Student: The target is the phage integrase SAM-like domain-containing protein from Alistipes: MGDDCRLLQTFNEYLADFLKRVDKDRAYFTYEDYCLRRRRLAAFLEYEYHVKDIPFKEPKGDFIDKFVVYLSTVKGIASGTIHAGVKKLRLMTYTVYKNGWVSVDPFAGFHVKPTYAERRYLPCNWSSRSS

The starting antibody Fv is: VH: DVQLQESGPSLVKPSQTLSLTCSVTGDSVSDDYWSWIRKFPGNRLEYMGYVNYSGRTLYNPSLKSRISITRDTSKNQYYLDLNSVTTEDTATYYCANKFDFYWGQGTLVTVSA VL: DIVLTQSPATLSVTPGNSVSLSCRASQSVLDKLHWYQQKSHESPRLLIKYVSELMSGIPSRFSGSGSGTDFTLSINSVETEDFGMYFCQQIYGITSTFGGGTKLEIK

Here is the predicted structure of the unmutated complex.
Amino acid sequence: MGDDCRLLQTFNEYLADFLKRVDKDRAYFTYEDYCLRRRRLAAFLEYEYHVKDIPFKEPKGDFIDKFVVYLSTVKGIASGTIHAGVKKLRLMTYTVYKNGWVSVDPFAGFHVKPTYAERRYLPCNWSSRSS
Amino acid sequence: DVQLQESGPSLVKPSQTLSLTCSVTGDSVSDDYWSWIRKFPGNRLEYMGYVNYSGRTLYNPSLKSRISITRDTSKNQYYLDLNSVTTEDTATYYCANKFDFYWGQGTLVTVSA
Amino acid sequence: DIVLTQSPATLSVTPGNSVSLSCRASQSVLDKLHWYQQKSHESPRLLIKYVSELMSGIPSRFSGSGSGTDFTLSINSVETEDFGMYFCQQIYGITSTFGGGTKLEIK
């Protein structure tokens, strides 16, 4: 069902549905924030892989690490901003997986490499964020 | 680290245009949402509007006929123009990143004859 | 526009005592409510995002609660560096708005 879905196209469809709810139970601020995160991911795909989109299940273990390096070294974005953005992106992928739009969460097994001694930041238990 | 710095005149005469510059380091004006916010002498804060990565703007309806927010990505700067100012526009003006909560130091602009 | 009403306008407190600051919205903003501190001659500083998420570097004596239309910022055992202005901000509507502020001052 969702195995042939494209990553950015799935986000586009999710965000279109999200926007329909903004008048009722979704914040416009959150919609804009997610659009920003999708845009940065799209730019990374063109930079790193020279493609406009990839299969939703294509991201592999070092995908987020490469994305973080790209944002830091190519775009010059501060590490706190990068971390916040990655967290929001993972929330989006988890949300579309949880809601049945896709059959896998491509970032579920992804590990954040610690910059400090032995801390775990993996959001296996991410609570519902106000969307 | 992301840093924002406002610059421009501290005194503007009524009926003129208030023009401010925000210089950004540690992030790209072409890749994010960039806001202007002002604080009036009575401590009231007003969100004025933003320009985003596509050049799209959104303005507070109370200012829509007078406000323009633009950017120059080659200089990594964005700008506020507020037309036809009155003494009621006297305020401290802040540039800010919309989603990551970085604010400039602010610049006081006094509108006086 | 969504109106945020902060009360009290001024709160006088002796250091060491606990206080609560109120922010009420004219309509539900869900949990899309932030709290800022602003000291004299400084830029606003984000304390708490999304009602209750304490920002890195903010002392644990600060906490936030509420939902929908009624929100509270609590400071347990106020310290002298806590005096200043406190603002709530809603980020639910298309145009963000701020409360009128609460001034926290020494008694």

Tutor: All structures and binding effects here are computed predictions, not laboratory measurements.

Student: Numbering each chain sequentially, what does HC F99Q with LC K32R do?

Tutor: It is predicted to be tolerated, with little change, so the start remains the running best. HC Phe99, in CDR-H3, lies against the target's helical Phe29, Glu32, Asp33 and Leu36. Glutamine loses the Glu32 and Leu36 contacts but hydrogen-bonds to Asp33 and Lys88. LC Arg32 stays against target Ala27 and adds a hydrogen bond to Thr30. New polar contacts may offset the lost packing.

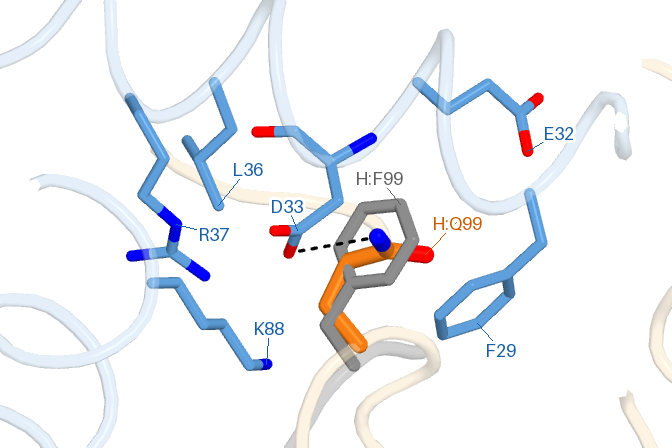
HC F99Q near target Phe29, Asp33 and Lys88, with the old side chain gray, the new orange and target residues blue. Throughout, dashed lines are the polar contacts of just the one model drawn; only those that persist from model to model count as bonds in the text.

Student: And HC F99Y with LC K32L?

Tutor: That is a large predicted loss. The variant cannot be placed reliably on the target, so its contacts are unknown. Tyrosine's extra hydroxyl might fit poorly against the helix, but the leucine could also be responsible.

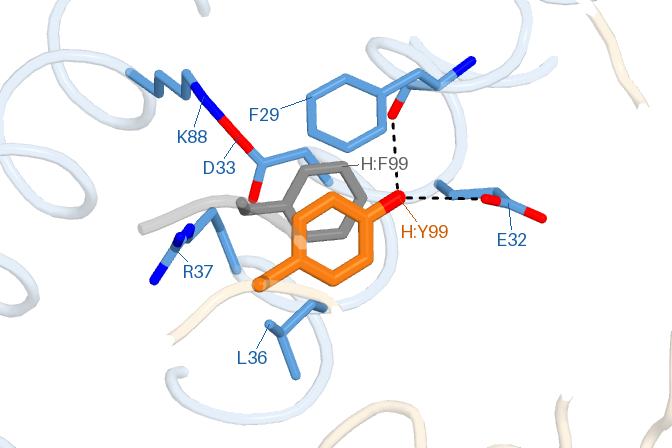
HC F99Y with target Phe29, Glu32, Asp33 and Leu36.

Student: What about HC G26V with LC L30I/I94R?

Tutor: This variant is predicted to boost binding greatly and becomes the running best. In CDR-L3, LC Arg94 keeps isoleucine's contact with target Tyr28 and adds a salt bridge to Asp23. LC Ile30 rests on target Asp25, as leucine did. HC Val26 loses glycine's backbone hydrogen bond to target Ala78 and only grazes Gly76. The salt bridge is a plausible contributor, though no substitution is isolated.

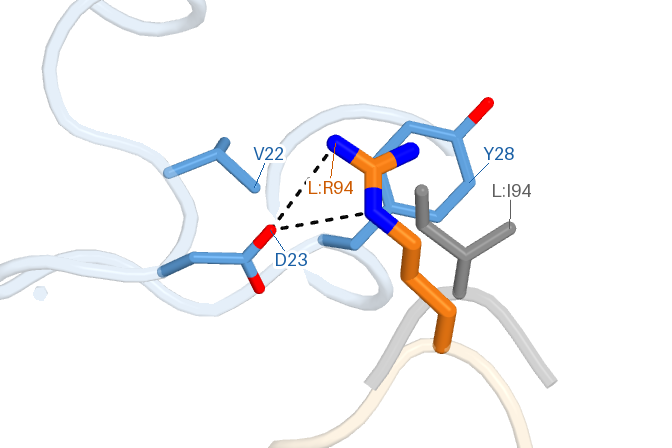
LC I94R beside target Val22, Asp23 and Tyr28.

Student: How does HC Y53K/F99Y compare with that?

Tutor: It is a much poorer predicted binder, with no dependable binding arrangement. HC Tyr53, in CDR-H2, lies against target Leu36 and Arg39, where lysine could meet charge repulsion. F99Y also features in a second heavy loss, so either could be the cause.

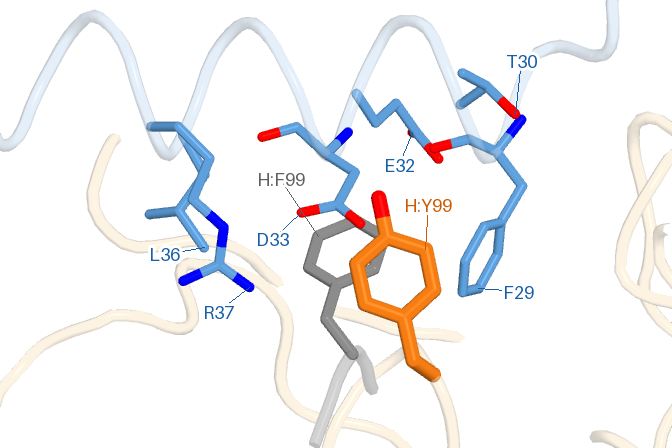
HC F99Y, with the variant laid onto the earlier design's pose, near target Phe29, Glu32, Asp33 and Leu36.

Student: What happens with LC I30R/R94I?

Tutor: It is predicted to diminish binding sharply. LC Arg30 hydrogen-bonds to the backbone of target Asp25, replacing isoleucine's packing. LC Ile94 still meets target Tyr28 but cannot pair with Asp23. Either change may matter, but moving the arginine along this acidic target loop does not appear to be an even trade.

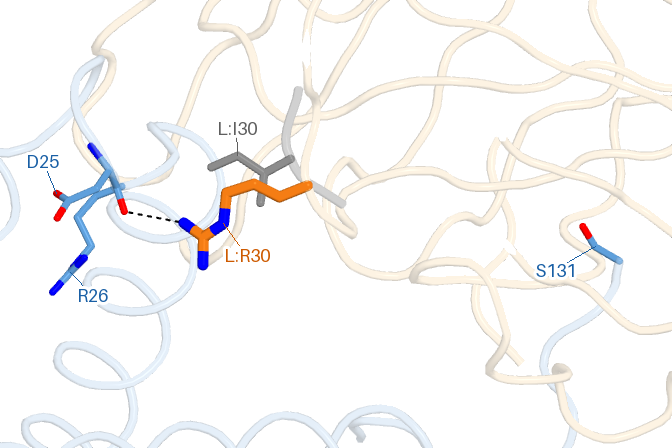
LC I30R near target Asp25 and Arg26.

Student: And HC Y53F with LC E53T/S96N?

Tutor: That is a predicted loss. HC Phe53 keeps tyrosine's contacts with target Leu36 and Arg39. LC Thr53 gives up a faint contact with target Arg129, while LC Asn96 gains one with Phe29. Such small differences don't explain the result.

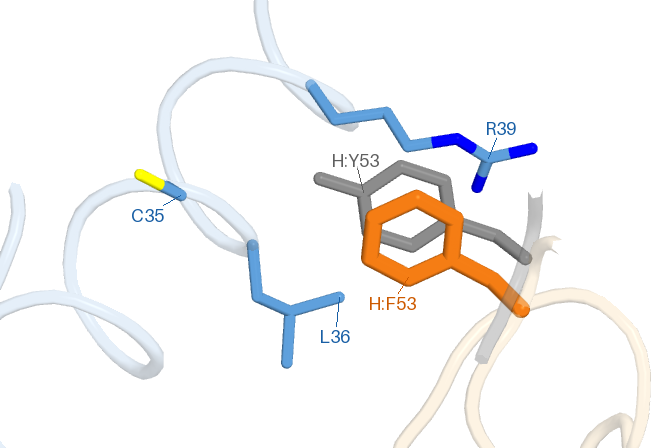
HC Y53F beside target Leu36 and Arg39.

Student: What does HC S30T/Y53R do?

Tutor: It is predicted to be very damaging, and its placement is uncertain. HC Ser30 only brushes target Arg39 in the running best, while HC Tyr53 lies against it. Arginine there would bring like charges together, a possible cause, although threonine's part is unknown.

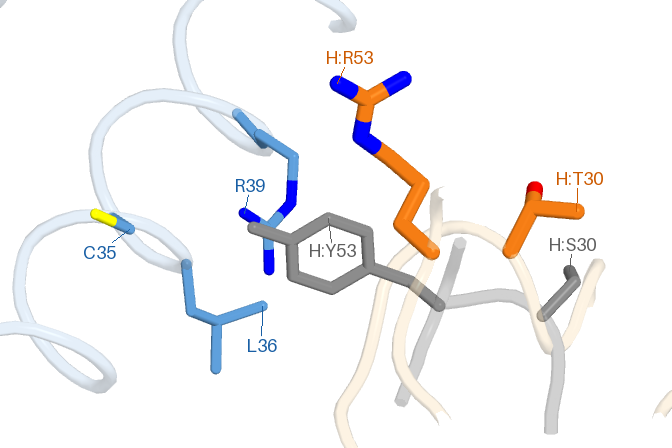
HC Y53R and S30T near target Leu36 and Arg39.

Student: How about HC Y50R/Y53I?

Tutor: It brings a large predicted loss. HC Tyr50 packs against target Glu32 and hydrogen-bonds to it, whereas arginine forms a salt bridge. HC Ile53 still touches target Leu36 and Arg39, but the antibody shifts position. Removing both rings may disturb how CDR-H2 sits on the helix.

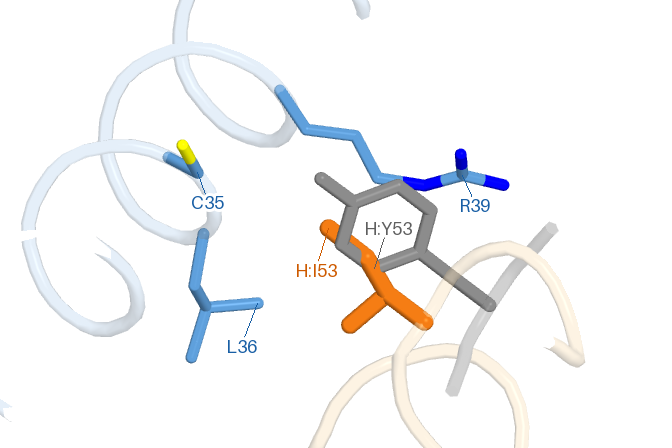
HC Y53I beside target Leu36 and Arg39.

Student: And HC D27E/L58F with LC R94H?

Tutor: Predicted binding is about level, and the running best stays. HC Asp27 only skims target Gly76 and Ile77, while the longer glutamate packs against Ile77 and forms a salt bridge with Arg40. HC Phe58 loses leucine's faint contact with target Tyr28. LC His94 keeps its Tyr28 contact but loses the Asp23 bridge, so one bridge may compensate for the other.

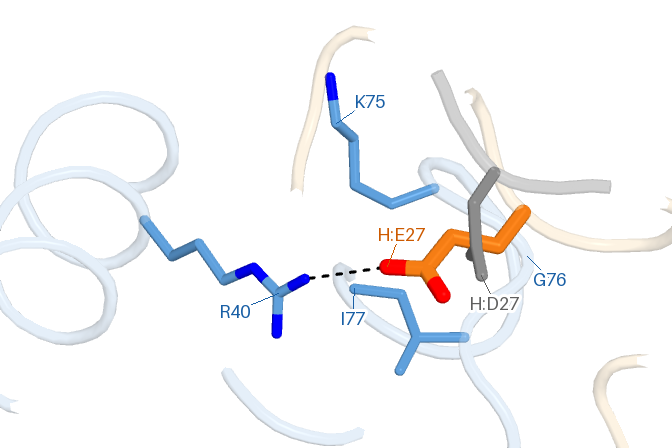
HC D27E near target Arg40, Gly76 and Ile77.

Student: What about HC K98R with LC R94Y?

Tutor: This is predicted to be tolerated, without displacing the running best. HC Arg98, like lysine, lies against target Phe29 and pairs with Glu32. LC Tyr94 gives up the Asp23 bridge but packs against target Val22 as well as Tyr28, which HC Leu58 now also leans on. Extra packing can apparently stand in for that charge pair.

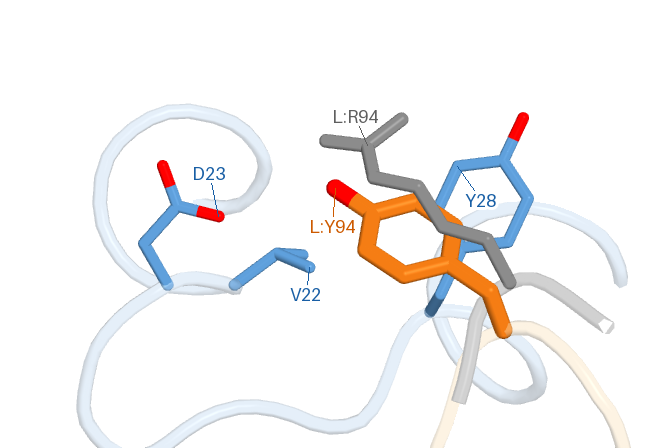
LC R94Y beside target Val22, Asp23 and Tyr28.

Student: How does HC D27H with LC K32H fare?

Tutor: It is a poorer predicted binder. HC His27 hydrogen-bonds to target Arg40 and packs against Ile77, while LC His32 keeps the Ala27 contact and hydrogen-bonds to Thr30. Added contacts don't account for a loss, though removing a negative charge near target Arg40 might.

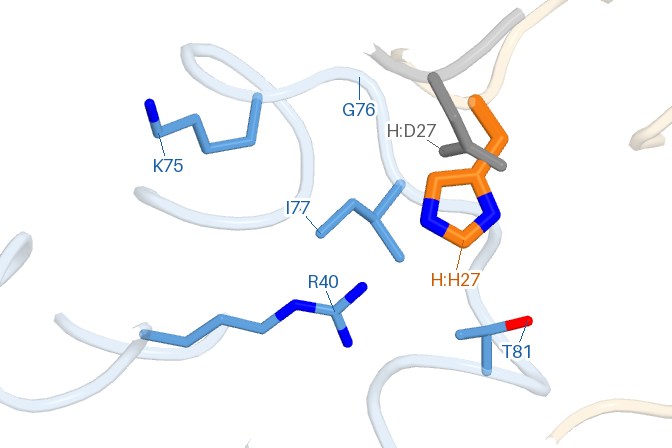
HC D27H near target Arg40 and Ile77.

Student: And HC V26G/Y53D?

Tutor: That is a predicted gain, giving a new running best. HC Asp53 keeps the contact with target Leu36 and forms a salt bridge with Arg39, which loses its bridge to HC Asp31 but gains a hydrogen bond from HC Tyr33. The restored HC Gly26 lightly touches target Gly76 and Ala78, and HC Ser28 hydrogen-bonds to the backbone of target Lys75. An acid plausibly suits Arg39, but the glycine may share the credit.

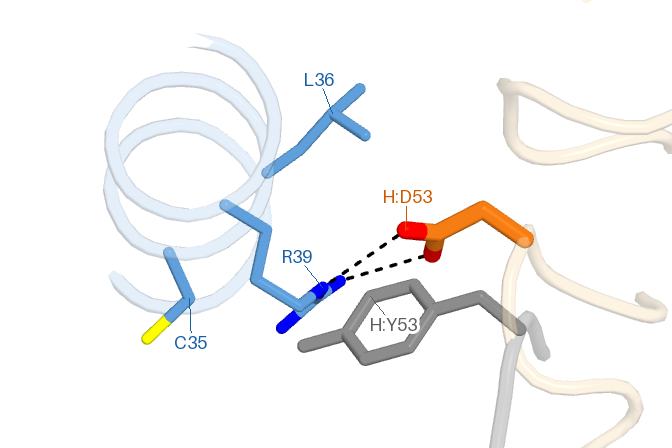
HC Y53D beside target Leu36 and Arg39.

Student: What does HC D31E with LC I91T do?

Tutor: It is predicted to be advantageous and is carried forward. Like aspartate, HC Glu31 pairs with target Lys75, packs against it and Ile77, and makes a backbone hydrogen bond with Arg40. LC Thr91 touches target Phe29, as isoleucine did. The unchanged contacts leave the gain unexplained.

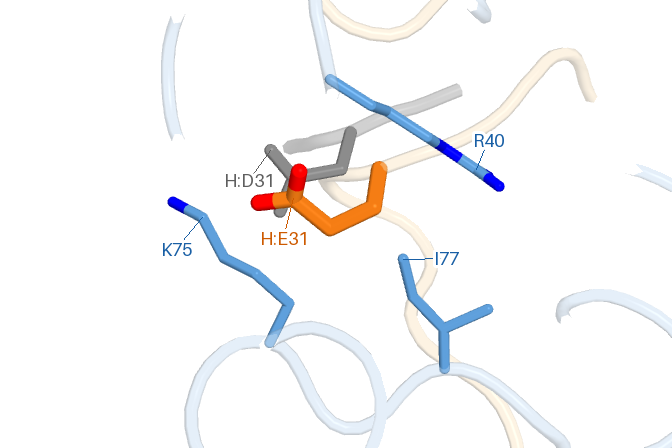
HC D31E near target Arg40, Lys75 and Ile77.

Student: And HC Y50R/F101Y?

Tutor: This is predicted to diminish binding. HC Arg50 again trades tyrosine's packing and hydrogen bond for a salt bridge with target Glu32. HC Tyr101 loses phenylalanine's contact with target Phe29, although LC Tyr92 gains a backbone hydrogen bond to target Tyr28. The lost aromatic packing may outweigh the new polar contacts.

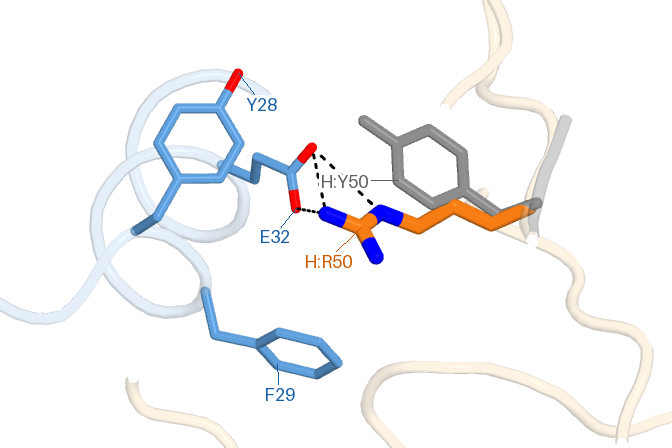
HC Y50R near target Tyr28, Phe29 and Glu32.

Student: Which design is best overall?

Tutor: The one carrying HC D31E/Y53D and LC L30I/I91T/I94R, a far better predicted binder than the start, with a confidently modelled interface: VH: DVQLQESGPSLVKPSQTLSLTCSVTGDSVSEDYWSWIRKFPGNRLEYMGYVNDSGRTLYNPSLKSRISITRDTSKNQYYLDLNSVTTEDTATYYCANKFDFYWGQGTLVTVSA VL: DIVLTQSPATLSVTPGNSVSLSCRASQSVIDKLHWYQQKSHESPRLLIKYVSELMSGIPSRFSGSGSGTDFTLSINSVETEDFGMYFCQQTYGRTSTFGGGTKLEIK

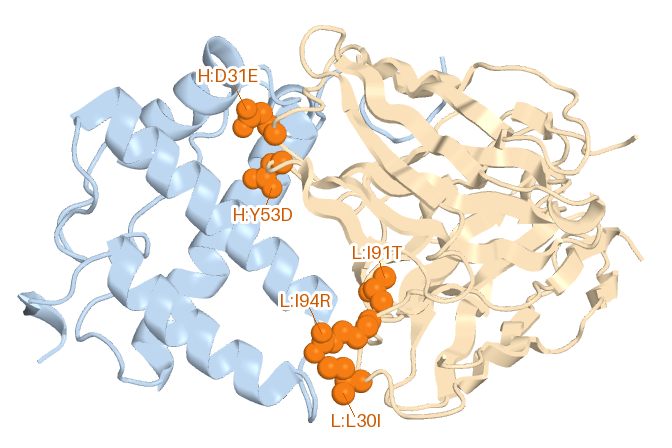
The final complex, with the target pale blue, the binder pale orange and side chains that differ from the start as orange spheres.

Student: What does this target want from a binder?

Tutor: The predictions favor aromatic packing on its helix, flanked by matched charges. HC Phe99 and Phe101 cover target Phe29, HC Tyr33 lies against Glu32 and Leu36, and HC Tyr50 and Lys98 also engage Glu32. Acids at HC 31, 32 and 53 meet target Lys75, Arg40 and Arg39, respectively. LC 94 needs to reach target Tyr28, with arginine also pairing with Asp23, though histidine and tyrosine are tolerated alongside other changes.

They disfavor variants with a positive charge at HC 53, arginine at HC 50 or tyrosine at HC 99. Each came with other substitutions, so these cautions are inferences, and an added salt bridge or hydrogen bond does not guarantee a predicted gain.